Engineer: What surface does the binder cover on this DUF4240 domain-containing protein from Reticulibacter mediterranei?

Target sequence: MNRSTFWHLIERTQEEKHGDQEKQIALLREQLLHLSLEELQSFAHIVDELCSESYRPLLWAAAYLMNGGCSDDGFEYFRGWLIAQGATVFSQAVNDPDTLADVIPSHQRDLPESDFECEEILFLAQHVYHEKTGEEMPSPHRLKYPSLTREEIHLITDDVAVAQACPRLWALFHYKA

Starting minibinder: MTLEEKIKNQKPPPGKRAVRVIELYKKNPNDPKIQKLYEKKQKRQLDQFLMKVKLVILEELEQ

A model of the two together, with the target as the first chain:
Amino acid sequence: MNRSTFWHLIERTQEEKHGDQEKQIALLREQLLHLSLEELQSFAHIVDELCSESYRPLLWAAAYLMNGGCSDDGFEYFRGWLIAQGATVFSQAVNDPDTLADVIPSHQRDLPESDFECEEILFLAQHVYHEKTGEEMPSPHRLKYPSLTREEIHLITDDVAVAQACPRLWALFHYKA
Amino acid sequence: MTLEEKIKNQKPPPGKRAVRVIELYKKNPNDPKIQKLYEKKQKRQLDQFLMKVKLVILEELEQ
Repeated sequence: MNRSTFWHLIERTQEEKHGDQEKQIALLREQLLHLSLEELQSFAHIVDELCSESYRPLLWAAAYLMNGGCSDDGFEYFRGWLIAQGATVFSQAVNDPDTLADVIPSHQRDLPESDFECEEILFLAQHVYHEKTGEEMPSPHRLKYPSLTREEIHLITDDVAVAQACPRLWALFHYKA
Repeated sequence: MTLEEKIKNQKPPPGKRAVRVIELYKKNPNDPKIQKLYEKKQKRQLDQFLMKVKLVILEELEQ
């Protein structure tokens, strides 16, 4: 499976989900059930590559702002959510996280249950593989990402730097007295 | 200022969605869905605090 086929599977679910992430994952799962075992492994590998490509300090700062805090696990799940948004949103956000302001509905920003996380997409191919075979997917060890440097932690937590880099997200998500 | 004081000063105020979740929890403390939302929001605020504390500690070690 190539990147074009991968994104086609993701983007088909967006047309039918109507903003319901649980429905999107169910639709994607139904598509994966029809894949070969080799295609499932290729799908999981592409997810890992996309998670690596989106491991960016400024994107972590956006996740921190949007979700009101973001641990290592939280940033992993945020990148899952970003993959679920499709190729165009993913590519734009990796290069400029402030572009996420264009794709978040105003009503979703204010909902108390709204979070920008999707753990489910990260492991879906592995779960489908196990469901089909009864065995764990033979896959490479999950990538271990380096710890943040002091400078990267400073960037993520520096209100001035984040507001300068992501002014539209800052206006939407930072707290107000 | 002591290290303890620098750390305590890192506690962030709650954001808009955090305030709304706190209000829902006060009205419905026994609703399992609202309990889960409240716990998730408390974890988010803890994540903010711990990231800022990590920076304070790293800066202290470099003096």

Analyst: It spans a hydrophobic patch around the target's Trp60, Tyr64 and Ile153, an acidic loop from Asp110 to Glu117, and part of the C-terminal tail. Every structure and outcome here is computed, and none is measured.

Engineer: What happens when the binder takes P13V, L24F and E62Q together?

Analyst: Its Pro13 and Leu24 have no consistent contacts, while Glu62 forms a salt bridge with the target's Arg150. Predicted binding is weaker, with no reliable bound arrangement, so the start remains the working design. Losing the charge pair may contribute, but the substitutions cannot be separated.

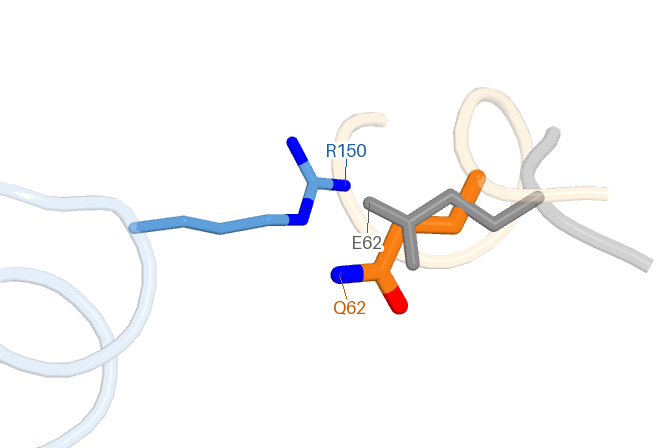
E62Q beside the target's Arg150, with the old side chain gray, the new one orange and target residues blue. Only one of the repeated predictions is pictured each time, with dashes for its possible hydrogen bonds; the text goes by what most predictions agree on, which may be fewer bonds.

Engineer: What about M51L, in the third helix?

Analyst: Met51 nestles against the target's Trp60, Tyr64, Ile153 and Thr157. The substitution is predicted to impair binding, and the pose becomes uncertain. Leucine is hydrophobic too, but its branching may fit this patch less well than flexible methionine.

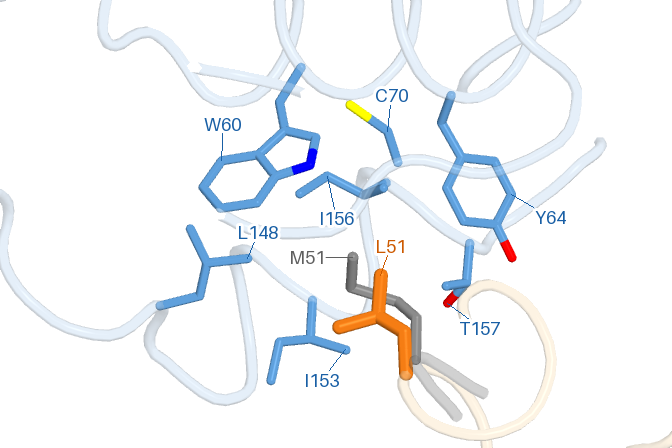
M51L with the target's Trp60, Tyr64, Ile153 and Thr157.

Engineer: And L61K, near that helix's end?

Analyst: Leu61 has no lasting contact with the target. The modelled interaction gets stronger, and this candidate becomes the working design. Lys61 makes no contact either, so the interface doesn't explain the gain; lysine may simply suit solvent better.

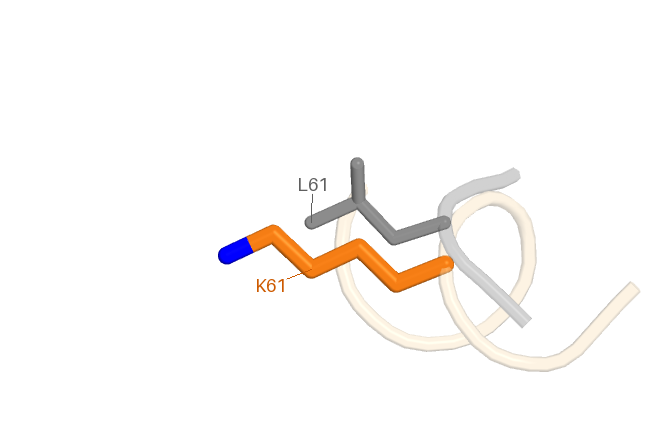
L61K, with no target residue close enough to draw.

Engineer: How does K54Q fare?

Analyst: Lys54 rests against the target's Ile153. Predicted binding weakens, so lysine stays. Glutamine still reaches Ile153, but the binder's Met51 loses the target's Leu148 and Ile153, suggesting a disturbance of the neighboring hydrophobic fit.

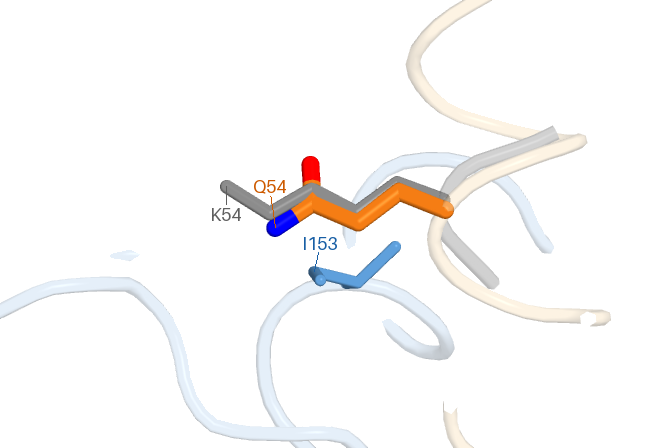
K54Q next to the target's Ile153.

Engineer: What does R44Q do?

Analyst: Arg44 hydrogen-bonds to the backbone of the target's Asn67 and forms salt bridges with Asp115 and Glu117. The change is predicted to be damaging and is dropped. No dependable pose emerges, probably because neutral glutamine cannot pair with those acids as arginine does.

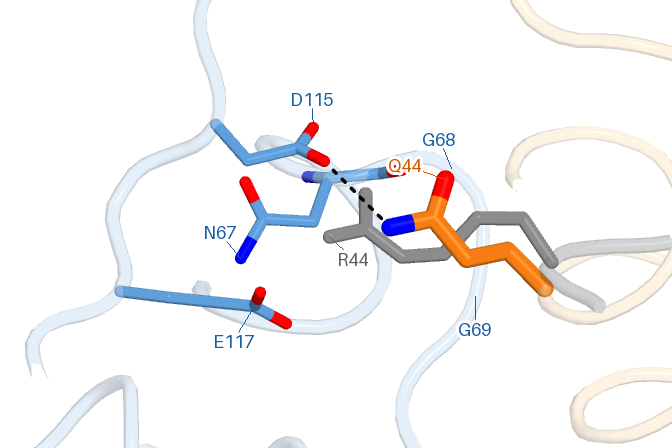
R44Q with the target's Asn67, Asp115 and Glu117.

Engineer: And reversing a charge with K43E?

Analyst: Lys43 only grazes the target's Ser71. The substitution is predicted to be tolerated, with binding about level, and is not adopted. Glu43 has no regular contact, and the binder's Lys40 loses the target's Asp115, apparently at little net cost.

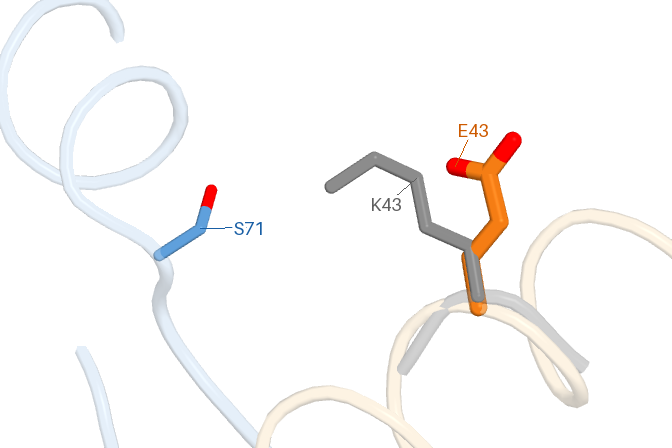
K43E near the target's Ser71.

Engineer: What about E62Y?

Analyst: Glu62 still pairs with the target's Arg150. Predicted binding is much weaker, and the binder cannot be placed reliably, so glutamate stays. Both candidates removing this negative charge fare poorly, which suggests the salt bridge matters.

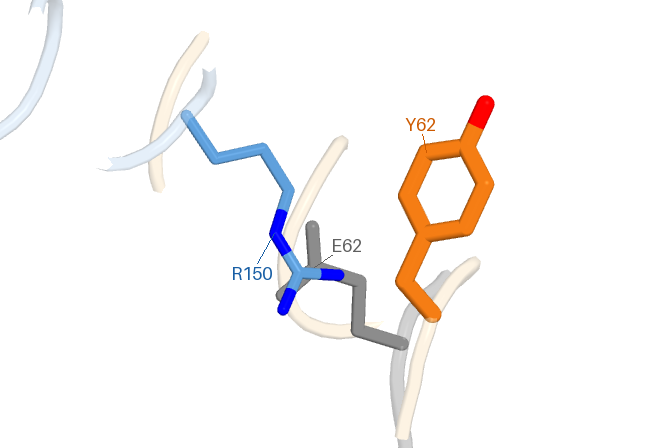
E62Y beside the target's Arg150.

Engineer: How about N9A, A18S and K27E together?

Analyst: Asn9, Ala18 and Lys27, in the binder's first two helices, have no persistent contacts. The modelled interaction gets weaker, and the set is discarded. The replacements make none either. The binder's Gln48 gains the target's Gly69 while its Leu37 loses the target's Pro112, but these shifts give no clear explanation.

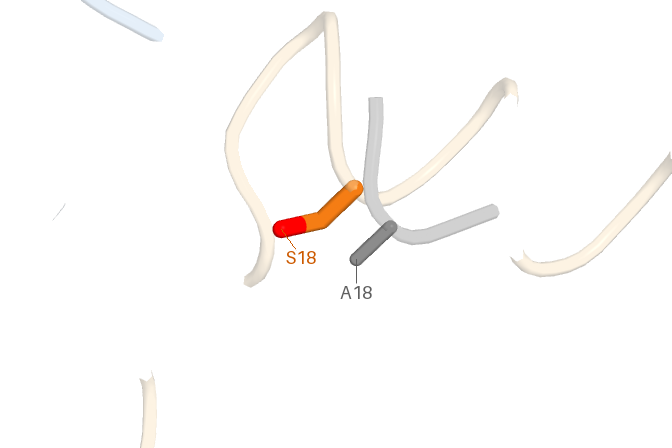
A18S, with no target residue within drawing range.

Engineer: What follows from R20F, in the second helix?

Analyst: Arg20 hydrogen-bonds to the backbone of the target's Asp110. This is predicted to impair binding, leaving the pose in doubt and the working design unchanged. A phenyl ring cannot donate that bond, and likely suits the acidic loop poorly.

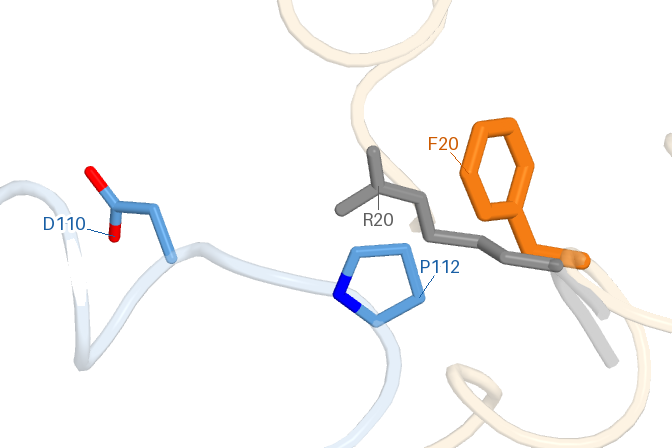
R20F with the target's Asp110 and Pro112.

Engineer: And G15L, R20W and M51V combined?

Analyst: The binder's Gly15 brushes the target's Tyr175 and Ala177, and its Arg20 bonds to the target's Asp110. Its Met51 fills the hydrophobic patch, here including the target's Leu148 and Ile156. The combination is predicted to be severely damaging, yields no trustworthy pose and is dropped. Valine may be too short for the patch, though no single substitution can be blamed.

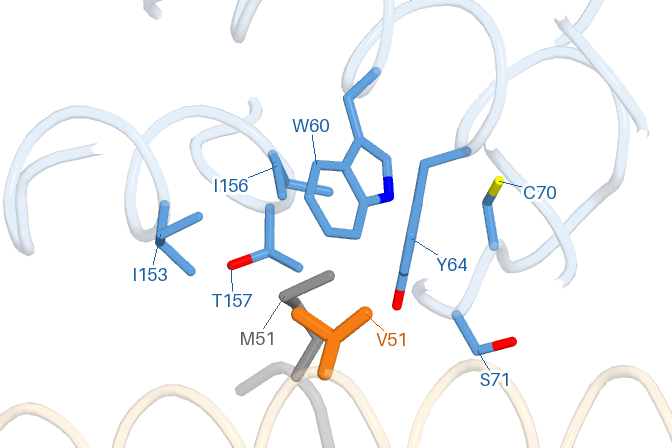
M51V amid the target's Trp60, Tyr64, Ile153, Ile156 and Thr157.

Engineer: What about P13E with A18S and K43E?

Analyst: Pro13, in a binder loop, and Ala18 have no stable contacts, and Lys43 just skims the target's Ser71. The modelled interaction gets much stronger, making this the working design. Ser18 and Glu43 hold no contacts, and Glu13 sits near the target's Asp159, normally an unfavorable meeting of like charges.

Elsewhere, the binder's Lys16 gains backbone hydrogen bonds with the target's Ala171 and Phe173 and lies against Phe173. The binder's Arg44 loses its hydrogen bond to the target's Asn67, and its Lys52 leaves the target's Thr157. Removing proline might let the loop settle Lys16 against the tail, but P13E is never assessed alone, so credit belongs to the trio.

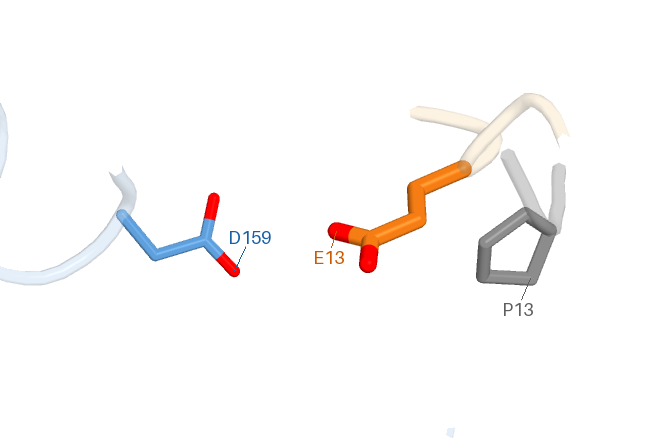
P13E near the target's Asp159, with the old binder laid onto the new pose.

Engineer: And N9A by itself?

Analyst: Asn9 has no sustained contact with the target. The substitution is predicted to be advantageous and joins the working design. Ala9 adds no contact, so alanine's preference for helices is one possible reason. Its earlier appearance in a losing set evidently said little about it alone.

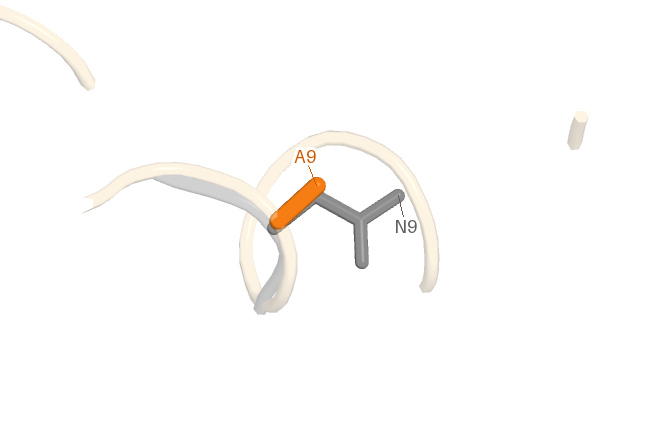
N9A, with no target residue near enough to show.

Engineer: How do I34L, K41A and R44K fare together?

Analyst: The binder's Ile34 has no regular contact, its Lys41 and Arg44 both form salt bridges with the target's Asp115, and Arg44 also touches the target's Asn67. Predicted binding is weaker, so none is kept. Leu34 and Ala41 hold no contacts, while Lys44 meets the target's Asn67 and Gly69 and pairs with Glu117. The binder's Lys16 also loses the target's His174. Giving up both bridges to Asp115 is a plausible cost, though not an isolated one.

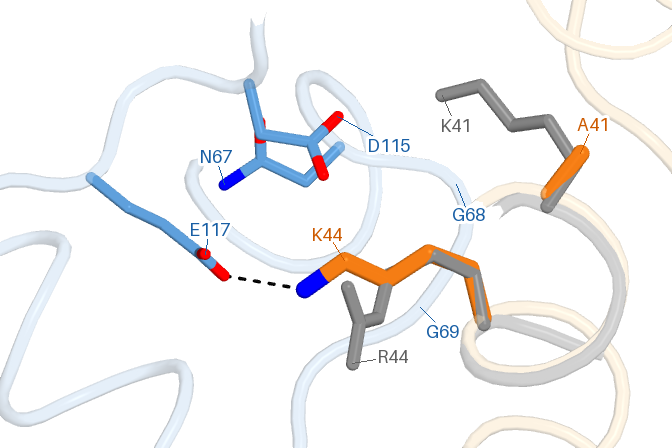
R44K and K41A with the target's Asn67, Gly69, Asp115 and Glu117.

Engineer: What happens with K16S?

Analyst: Lys16 bonds to the backbone of the target's Ala171 and Phe173 and lies along Phe173, His174 and Tyr175. The modelled interaction gets far weaker, so lysine stays. Serine hydrogen-bonds to Phe173 but loses Ala171 and the packing, probably for lack of reach. Among other shifts, the binder's Arg17 loses the target's Phe116 and its Met51 trades the target's Ile153 for Ile156.

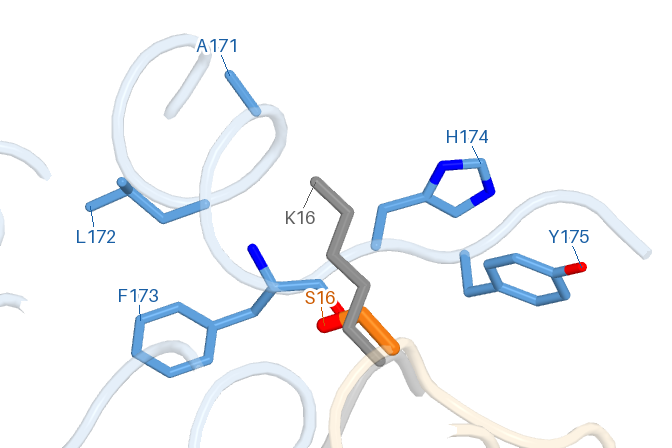
K16S along the target's Ala171, Phe173, His174 and Tyr175.

Engineer: And its neighbor, with R17V?

Analyst: Arg17 hydrogen-bonds to the backbone of the target's Met66 and Ser114 and leans on Phe116 and Phe173. This is predicted to impair binding sharply and is rejected. No convincing pose remains; short, nonpolar valine presumably cannot tie those separate target segments together.

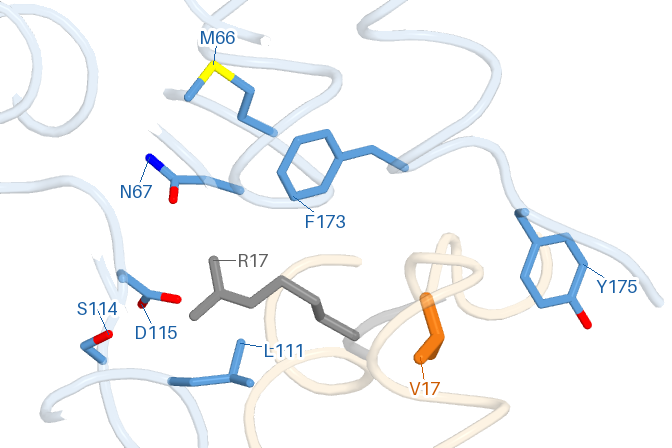
R17V with the target's Met66, Ser114 and Phe173.

Engineer: What does L55Y do?

Analyst: Leu55 sits against the target's Arg150, Ile153 and His154. Predicted binding is weaker, and leucine is retained. Tyrosine keeps all three and adds a hydrogen bond to Arg150. The binder's Lys40 and Arg44 gain contacts too, but its Arg17 loses the target's Phe116. The larger ring may shift the binder, though the contacts don't settle this.

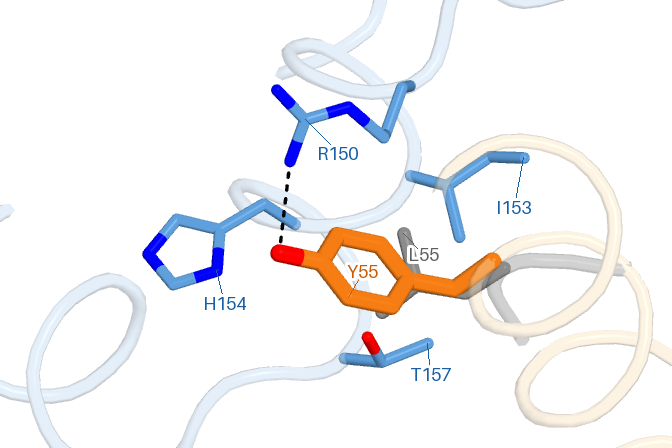
L55Y against the target's Arg150, Ile153 and His154.

Engineer: And L37W?

Analyst: Leu37 touches the target's Pro112. The substitution is predicted to be damaging and is not kept. Tryptophan reaches both Pro112 and Glu113, yet the binder's Arg17 again loses the target's Phe116. Extra bulk may cost more in overall fit than it adds locally.

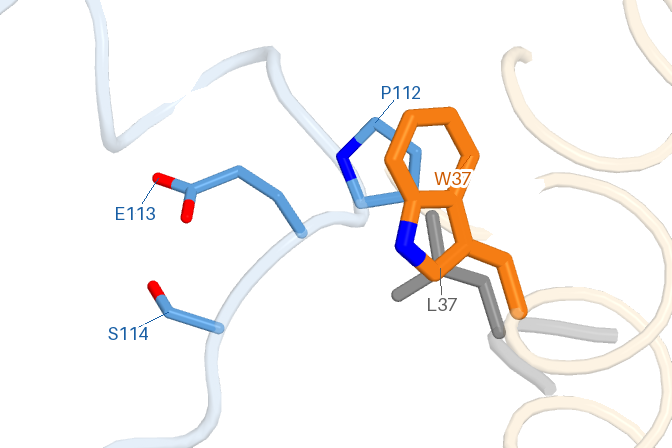
L37W beside the target's Pro112 and Glu113.

Engineer: Which design comes out best?

Analyst: The one carrying N9A, P13E, A18S, K43E and L61K. Its predicted binding is far stronger than the start's, with a confidently modelled interface.

Final binder: MTLEEKIKAQKPEPGKRSVRVIELYKKNPNDPKIQKLYEKKQERQLDQFLMKVKLVILEEKEQ

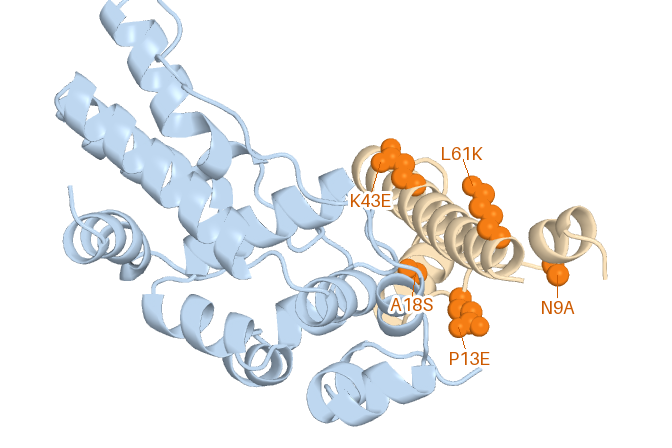
The final complex, with the target pale blue, the binder pale orange and side chains that differ from the start as orange spheres.

Engineer: So what does this target want from a binder?

Analyst: The predictions favor long, positive side chains at binder positions 16 and 17: lysine along the target's tail, and arginine bonding to the target's backbone beside Phe116 and Phe173. They favor the binder's Arg44, with Lys40 and Lys41, facing the target's Asp115 and Glu117, and the binder's Glu62 opposite the target's Arg150. The hydrophobic patch prefers methionine at binder position 51, with leucine at 55, while leucine at 37 suits the target's Pro112. The binder's Arg20 and Lys54 also do better than their replacements in earlier working designs.

The predictions argue against shortening or neutralizing these charged anchors, branching at binder position 51, and aromatic bulk at 20, 37, 55 or 62. The predicted gains come from keeping those residues and changing positions with little or no direct contact.